# Substitutions in a nanobody against the RRM domain of RNA-binding protein 25

The target is the RRM domain of human RNA-binding protein 25.

Target sequence: TTVFVGNISEKASDMLIRQLLAKCGLVLSWKRVQGASGKLQAFGFCEYKEPESTLRALRLLHDLQIGEKKLLVKVDAK

Starting nanobody, numbered sequentially along the chain: QVQLQESGGGLVQPGGSLRLSCAASGFTSEPIVESWVRQAPGEGREWVSSIIERFDEKYYADSVKGRFTIARDNVKNTLYLLMDSLKSDDTAVYYCAKAYSPYSGGEEDWYWGQGTQVTVSS

The two are predicted to dock like this:
């Protein structure tokens, strides 16, 4: 089950984002998109083992203030 | 065999408009990220825009926000870049790039087209 995580502040380390996601459930993978220039983009994808984890991530992490930005969390529309 | 082919480039005057297309074939499943990247002569590649259709998200480089629009036609399996208010700084070869998983130990799932030239000059 896939969660989109976007609007990630440049001040937020990838480790911080991974730790926040892990608080919501068992993370099978976290992949932050890297553009062709090698620069990490402000978005990525998290795979959770359980669907409940995706709902918890949406509830707990969406709009969380990190630096000057609010984290965007979206769940699969399916 | 995955193939990406860009088209729609050309010579335009400043303030003009172009629509770039990227036709795709050979993918065995839907790419997660679809992007436009450009490269001016003698410069490195610059990310322009990405669409994540599955989650209804679009992202743009600051240099093109408000002027460029990324879009996808799912029936035609075609990615578009609508470019308005073109400036001389937009002159570059524009590449379509698509990925299943851009982080899997490198770029092996990151596929590129051959590019289409956009030239903005009077």
């Amino acid at each position: 089950t896939t969660v989109f995580v976007g609007n990630i502040s440049e001040k937020a380390s990838d480790m911080l984002i991974r730790q926040l996601l892990a608080k919501c459930g068992l993370v099978l993978s976290w992949k932050r998109v890297q553009g062709a220039s090698g620069k990490l983009q402000a978005f990525g994808f998290c795979e959770y083992k359980e669907p409940e984890s995706t709902l918890r991530a949406l509830r707990l992490l969406h709009d969380l203030q990190i630096g000057e930005k609010k984290l965007l969390v979206k769940v699969d529309a399916k | 065999q995955v193939q990406l082919q860009e088209s729609g480039g050309g010579l335009v005057q400043p303030g003009g408009s172009l629509r770039l297309s990227c036709a795709a074939s050979g993918f065995t499943s839907e790419p997660i990220v679809e992007s436009w990247v450009r490269q001016a002569p003698g410069e490195g590649r610059e990310w322009v825009s990405s669409i994540i259709e599955r989650f209804d998200e679009k992202y743009y480089a600051d240099s093109v926000k408000g002027r460029f629009t990324i879009a996808r036609d799912n029936v035609k399996n075609t990615l578009y870049l609508l470019m308005d208010s073109l400036k001389s700084d937009d002159t570059a070869v524009y590449y379509c790039a698509k990925a299943y998983s851009p982080y899997s130990g490198g770029e092996e799932d990151w596929y590129w087209g051959q590019g289409t030239q956009v030239t903005v000059s009077s």

Every structure and binding outcome described here is a computed prediction, not a measurement.

## 1. G106S

Binder G106, in CDR3, has no persistent contact with the target. If G106S is applied to the reference (the best design so far, initially the starting nanobody), predicted binding stays about flat. Serine finds no steady partner either, which may explain the tolerance, although binder E57 stops packing against target K74. The reference is unchanged.

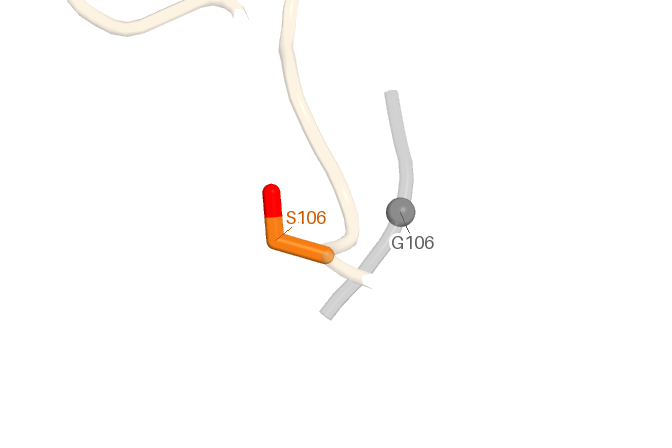
G106S, with the old residue in gray and the new in orange; target residues, blue in close-ups, are too distant to appear here. Each close-up shows one of several predicted models, with close polar atoms joined by dashes; only those that persist from model to model count as bonds in the text.

## 2. F55M and Y59F

In CDR2, binder F55 contacts target T2, F4, F45, K74, V75 and D76, with a backbone hydrogen bond to K74. Binder Y59 rests on target F4 and F43. Comparing F55M plus Y59F with the reference gives the reference a large predicted advantage. The variant cannot be placed reliably on the target. Loss of the F55 ring is a plausible cause, but the two substitutions are not separated.

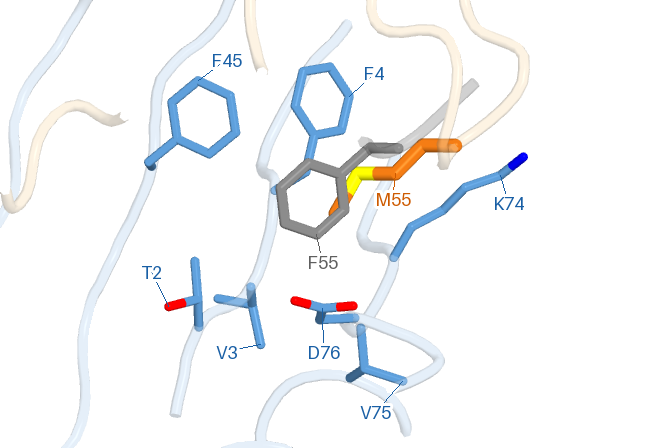
F55M with target T2, V3, F4, F45, K74, V75 and D76.

## 3. Y103F and G105L

Consider Y103F and G105L in CDR3, where binder Y103 touches target K31 and V33 and binder G105 has no steady partner. Relative to the reference, predicted affinity is greatly raised, and both substitutions are carried forward.

F103 now lies against target S29 and E47, while L105 reaches target K31 and F45. Binder S50 gains target F43, and target V33 loses binder P102 but gains binder W110. The loop appears to repack, with leucine adding nonpolar surface that glycine lacks, although neither substitution can be credited alone.

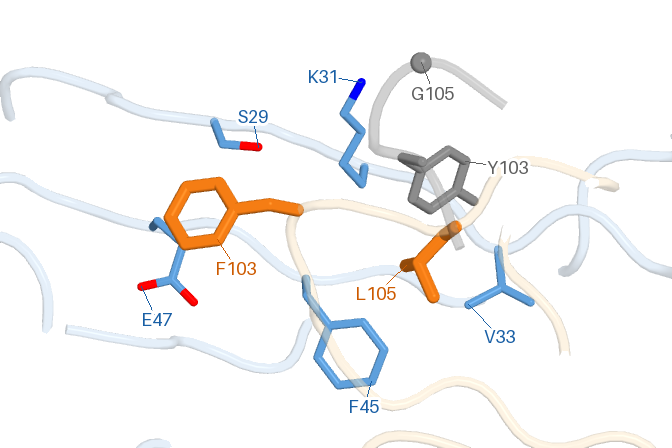
Y103F and G105L with target S29, K31, V33, F45 and E47, the old binder superimposed on the new pose.

## 4. Y59T

Binder Y59 covers target F4 and F43 and, in this reference, hydrogen-bonds to the backbone of target N7. Grafting Y59T onto the reference loosens its modelled grip, and the substitution is dropped. Threonine only grazes F43, probably being too short to replace the ring and its hydroxyl. Binder E57 also loses target L72, and new contacts from binder R54 and F55 to target A77 and V3, respectively, do not compensate.

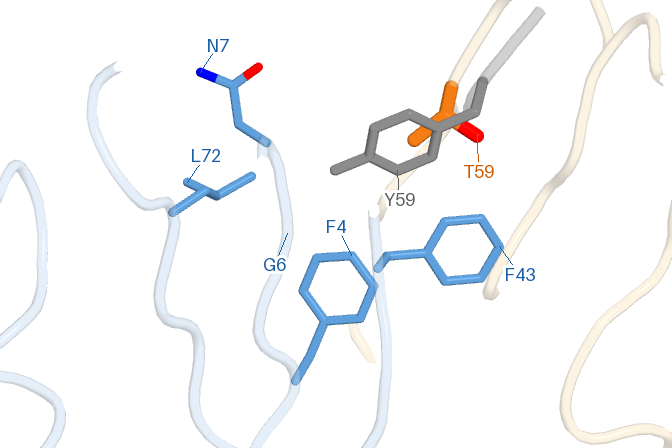
Y59T with target F4, G6, N7, F43 and L72.

## 5. F55I, E57F and F103E

Binder F55 sits against the patch around target F4, F45 and K74. Binder E57 touches target F4 and L72 and forms a salt bridge with K74, while binder F103 meets target S29 and E47. The predicted effect of F55I, E57F and F103E is to weaken binding sharply, so the reference stands. No dependable bound arrangement emerges. Removing two existing rings and a salt bridge, or placing a carboxylate near target E47, could each contribute.

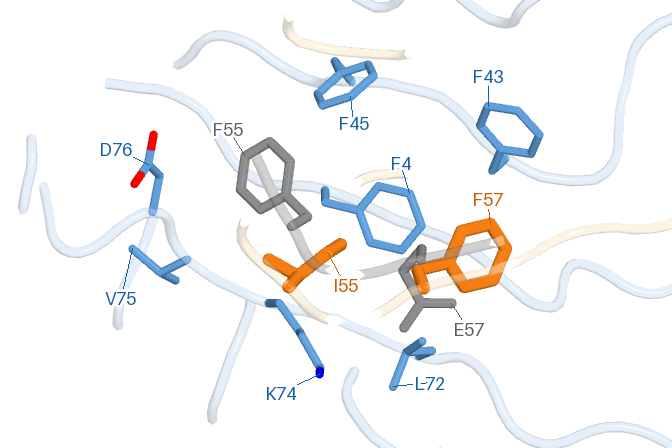
F55I and E57F with target F4, F43, F45, L72, K74, V75 and D76.

## 6. F55T

F55T alone replaces the binder ring that spans target T2, F4, F45 and K74 through D76. Computed affinity worsens greatly, and the design is set aside. Its position on the target is too uncertain to assign contacts. A small, polar, branched side chain presumably cannot fill the space that phenylalanine occupies across these strands.

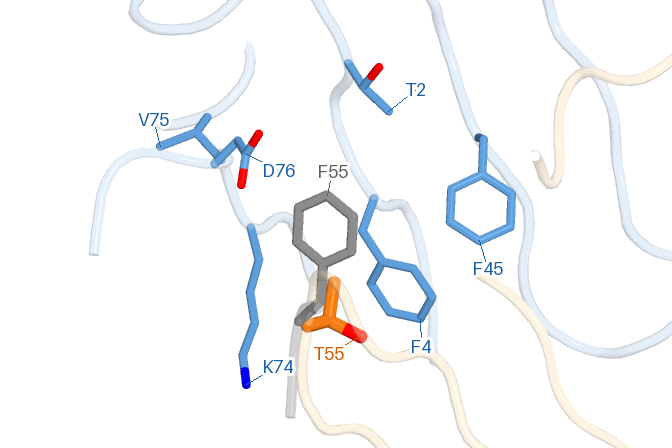
F55T superimposed on the reference pose, with target T2, F4, F45, K74, V75 and D76.

## 7. I52G

Binder I52, in CDR2, nestles against target F4, F43 and F45. If I52G is applied, binding is expected to fall steeply, so isoleucine stays. The variant has no well-defined binding mode. Deleting the side chain likely leaves a cavity over the three target rings and may also make the loop more flexible.

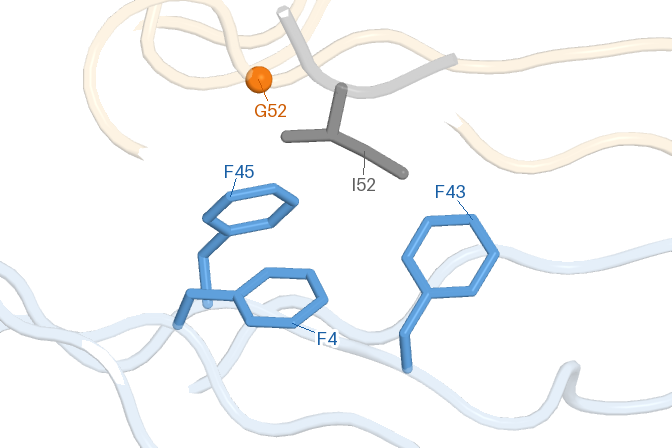
I52G with target F4, F43 and F45.

## 8. R54G

Binder R54, in CDR2, forms a salt bridge with target D76. Between R54G and the reference, predicted binding strongly favors the reference. Glycine scarcely reaches D76, binder F55 loses target T2, and binder L105 loses target K31. The charge pair may therefore both attract the target and steady the surrounding packing.

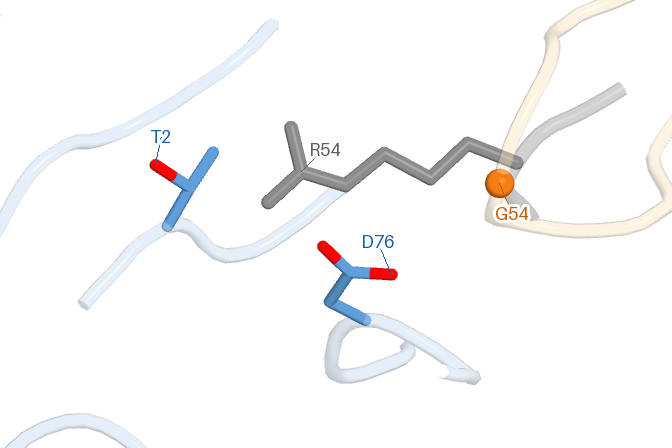
R54G with target T2 and D76.

## 9. F55R, P102E and L105M

Consider F55R, P102E and L105M. All three original binder residues touch target F45; F55 also covers the patch around target F4, P102 meets target E47, and L105 meets target K31. Predicted affinity is greatly lowered, and none is retained. The complex cannot be modelled with confidence. Two new charges beside an aromatic surface are plausibly costly, but the individual effects are unresolved.

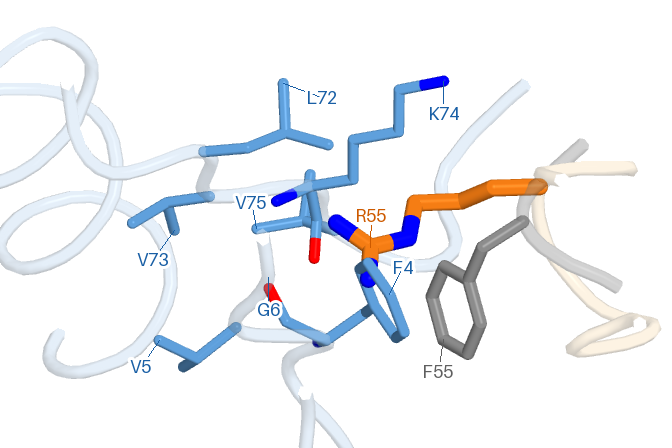
F55R superimposed on the reference pose, with target F4, V5, G6, L72, V73, K74 and V75.

## 10. F55E and G106L

Binder F55 lies against target F4, F45, D76 and their neighbors, whereas binder G106 has no lasting contact. Introducing F55E and G106L greatly loosens the predicted grip, leaving the reference in place. The new contacts cannot be assigned reliably. Glutamate would put a negative charge beside nonpolar rings and target D76, a likely penalty, though G106L may also contribute.

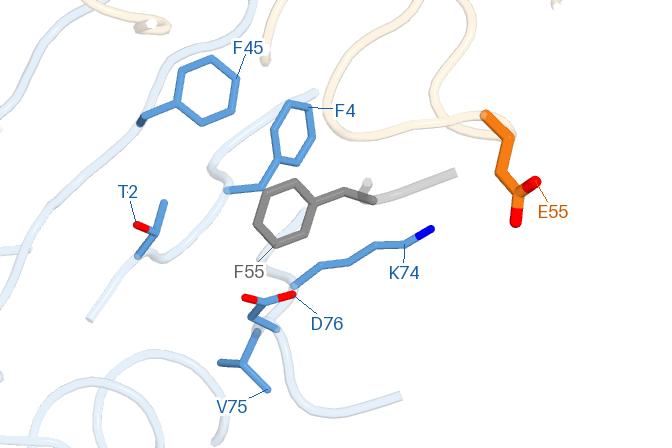
F55E superimposed on the reference pose, with target T2, F4, F45, K74, V75 and D76.

## 11. W110Y

Binder W110, in CDR3, leans on target V33. What W110Y does to predicted binding is weaken it, and the substitution is not kept. Tyrosine only brushes target V33, while binder L105 gains that residue and a backbone-to-backbone hydrogen bond with target Q34. These gains apparently do not offset the reduced packing at position 110.

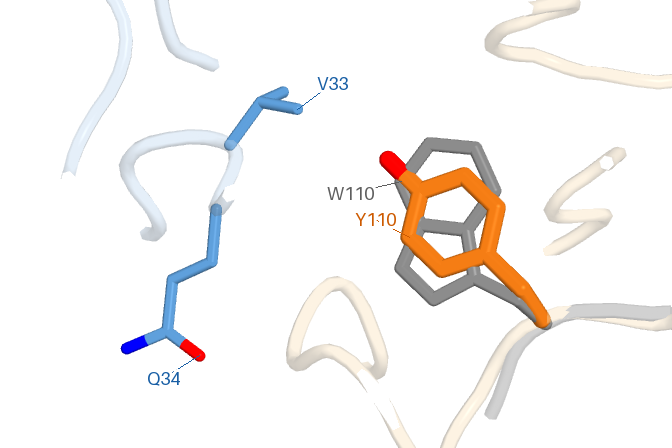
W110Y with target V33 and Q34.

## 12. W110F

W110F replaces the same binder tryptophan, which rests on target V33. Computed affinity improves, and this design becomes the reference.

Phenylalanine preserves the contact. Binder L105 again gains target V33 and the Q34 backbone bond, and binder framework residue W47 reaches target G35. Because tyrosine produces the same L105 gains, the difference may lie in a compact ring that stays against valine with no hydroxyl to accommodate.

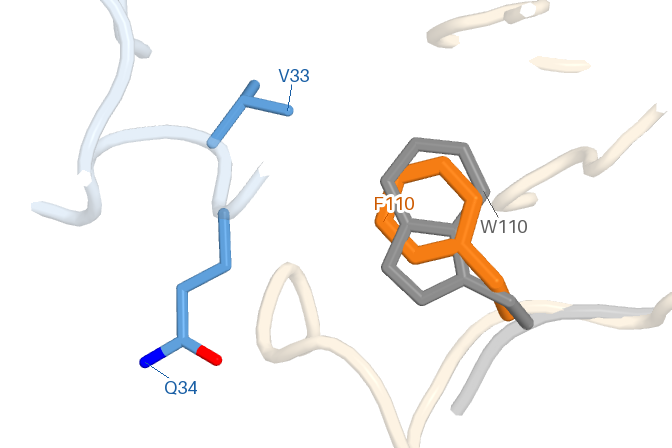
W110F with target V33 and Q34.

## 13. I32P

Binder I32, in CDR1, contacts target F45. If I32P is applied, predicted binding goes down, so the reference is retained. Proline makes only marginal contact with F45, and binder W47, F55 and F103 lose target G35, T2 and S29, respectively. Such scattered losses suggest that the constrained proline backbone alters how the binder sits.

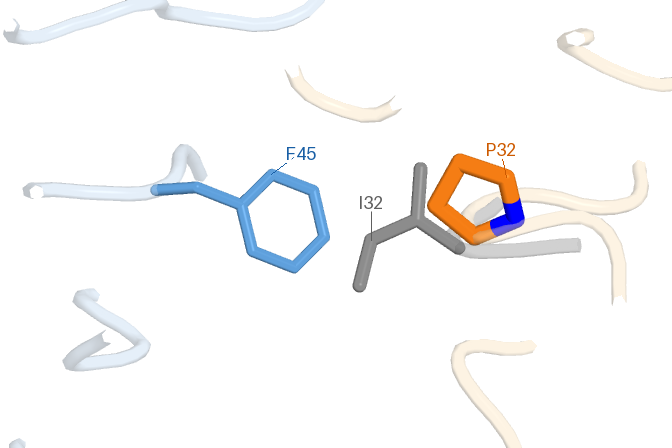
I32P with target F45.

## 14. A99T, P102F and G106S

In CDR3, binder A99 has no steady partner, P102 touches target F45, and G106 skims target Q34. With A99T, P102F and G106S set against the reference, the predicted advantage goes to the variant, and all three are carried forward.

F102 contacts target F45 and also T2, which binder F55 gives up. T99 remains without a partner, and S106 still only skims Q34. The added ring is the most visible explanation, but no design tests it alone.

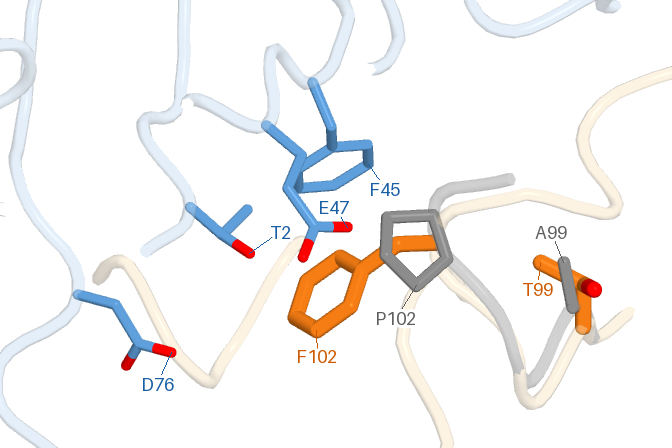
P102F and A99T with target T2, F45, E47 and D76.

## 15. I52L, F55M and E108R

Consider I52L, F55M and E108R. Binder I52 contacts target F4, F43 and F45; binder F55 contacts target F4, F45 and K74 through D76; and binder E108, in CDR3, grazes target Q34. Predicted affinity is far lower, and the reference holds.

L52 keeps the same partners, but M55 retains only F4 packing and the backbone bond to K74, and R108 has no stable contact. Binder V33, W47 and D56 also lose contacts, although binder E107 gains a hydrogen bond to the target A36 backbone. Reduced coverage at position 55 is a likely contributor, though not isolated here.

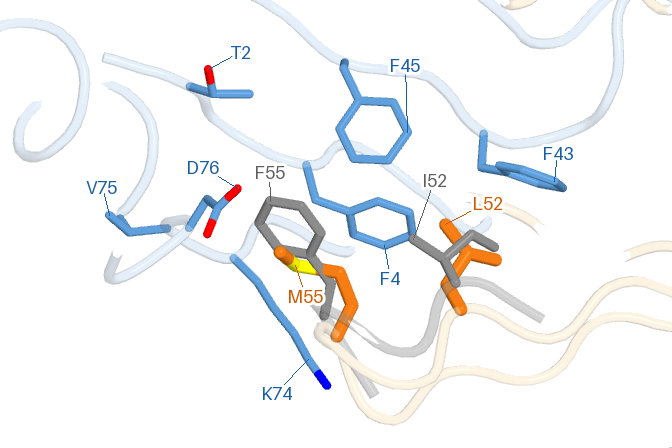
F55M and I52L with target T2, F4, F43, F45, K74, V75 and D76.

## 16. I32L

Binder I32 rests against target F45. Grafting I32L onto the reference leaves its modelled grip about unchanged, and the reference keeps isoleucine. Leucine maintains the F45 contact. Together with the proline result, this suggests that the position needs aliphatic bulk on an unconstrained backbone, with the branching pattern mattering little.

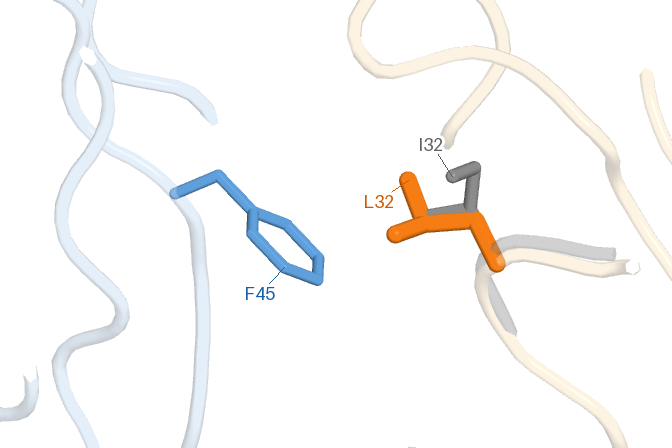
I32L with target F45.

## 17. F55L

Binder F55 spans target F4, F45, K74, V75 and D76. The expected effect of F55L is to weaken binding greatly, so phenylalanine stays.

Leucine keeps F4, F45, D76 and the K74 backbone bond but no longer packs against K74 or V75. Binder D56 and E107 lose hydrogen bonds to target K74 and Q34, respectively, despite new contacts from binder V33, R45 and F102. Hydrophobicity alone seems insufficient; the reach and flat face of the ring probably matter.

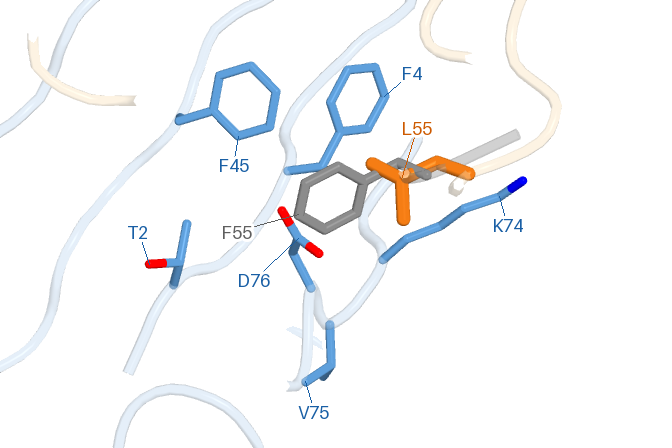
F55L with target T2, F4, F45, K74, V75 and D76.

## 18. I52P

I52P changes the binder residue seated on target F4, F43 and F45. Computed affinity worsens greatly, and the substitution is discarded. Proline still touches those rings, but binder I32 loses target F45, binder V33 loses target V33, and binder Y59 loses its bond to the target N7 backbone. Proline may distort CDR2 and displace other contacts while preserving its own.

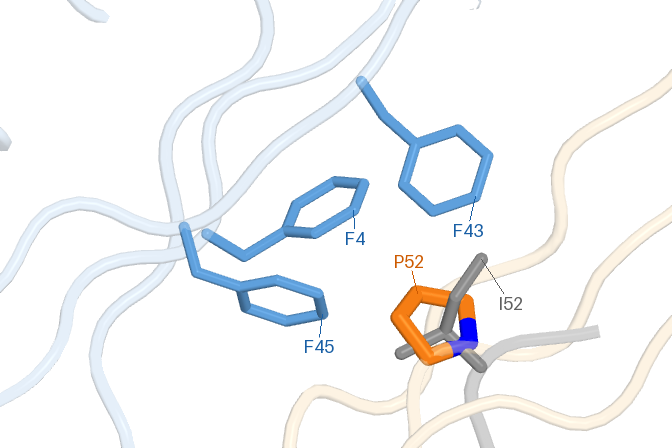
I52P with target F4, F43 and F45.

## Final design and what the predictions favor

Design 14 is the best overall, with predicted binding far stronger than that of the starting nanobody. It carries A99T, P102F, Y103F, G105L, G106S and W110F, all in CDR3, and its interface is modelled with confidence.

Final sequence: QVQLQESGGGLVQPGGSLRLSCAASGFTSEPIVESWVRQAPGEGREWVSSIIERFDEKYYADSVKGRFTIARDNVKNTLYLLMDSLKSDDTAVYYCAKTYSFFSLSEEDFYWGQGTQVTVSS

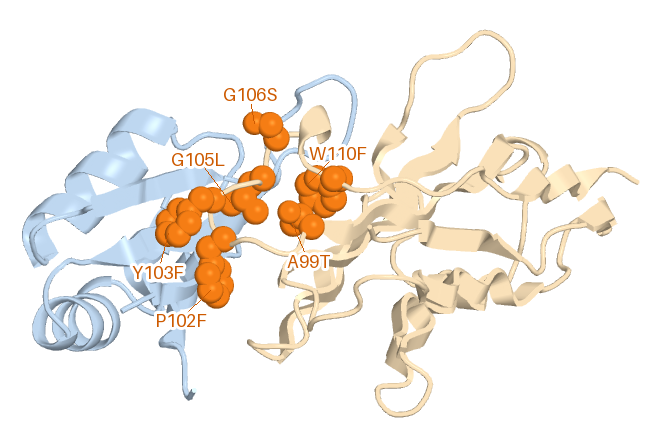
The final complex, with the target in pale blue, the binder in pale orange and side chains that differ from the start as orange spheres.

The predictions favor a binder whose CDR2 covers target F4, F43 and F45, using a branched aliphatic residue at 52, phenylalanine at 55 and tyrosine at 59. Salt bridges flank this core, from binder R54 to target D76 and from binder E57 to target K74, although only R54 is tested alone. In CDR1, isoleucine or leucine at 32 suits target F45.

In CDR3, the favored side chains are largely nonpolar. Binder F110 outperforms tryptophan and tyrosine against target V33. Binder F102, F103 and L105, each supported only in combination with other substitutions, extend the packing over target T2, K31, V33, F45 and E47.

The predictions argue against giving up the ring at binder position 55, even for leucine, shortening 52 or 54 to glycine or 59 to threonine, placing tyrosine at 110, and introducing proline at 32 or 52.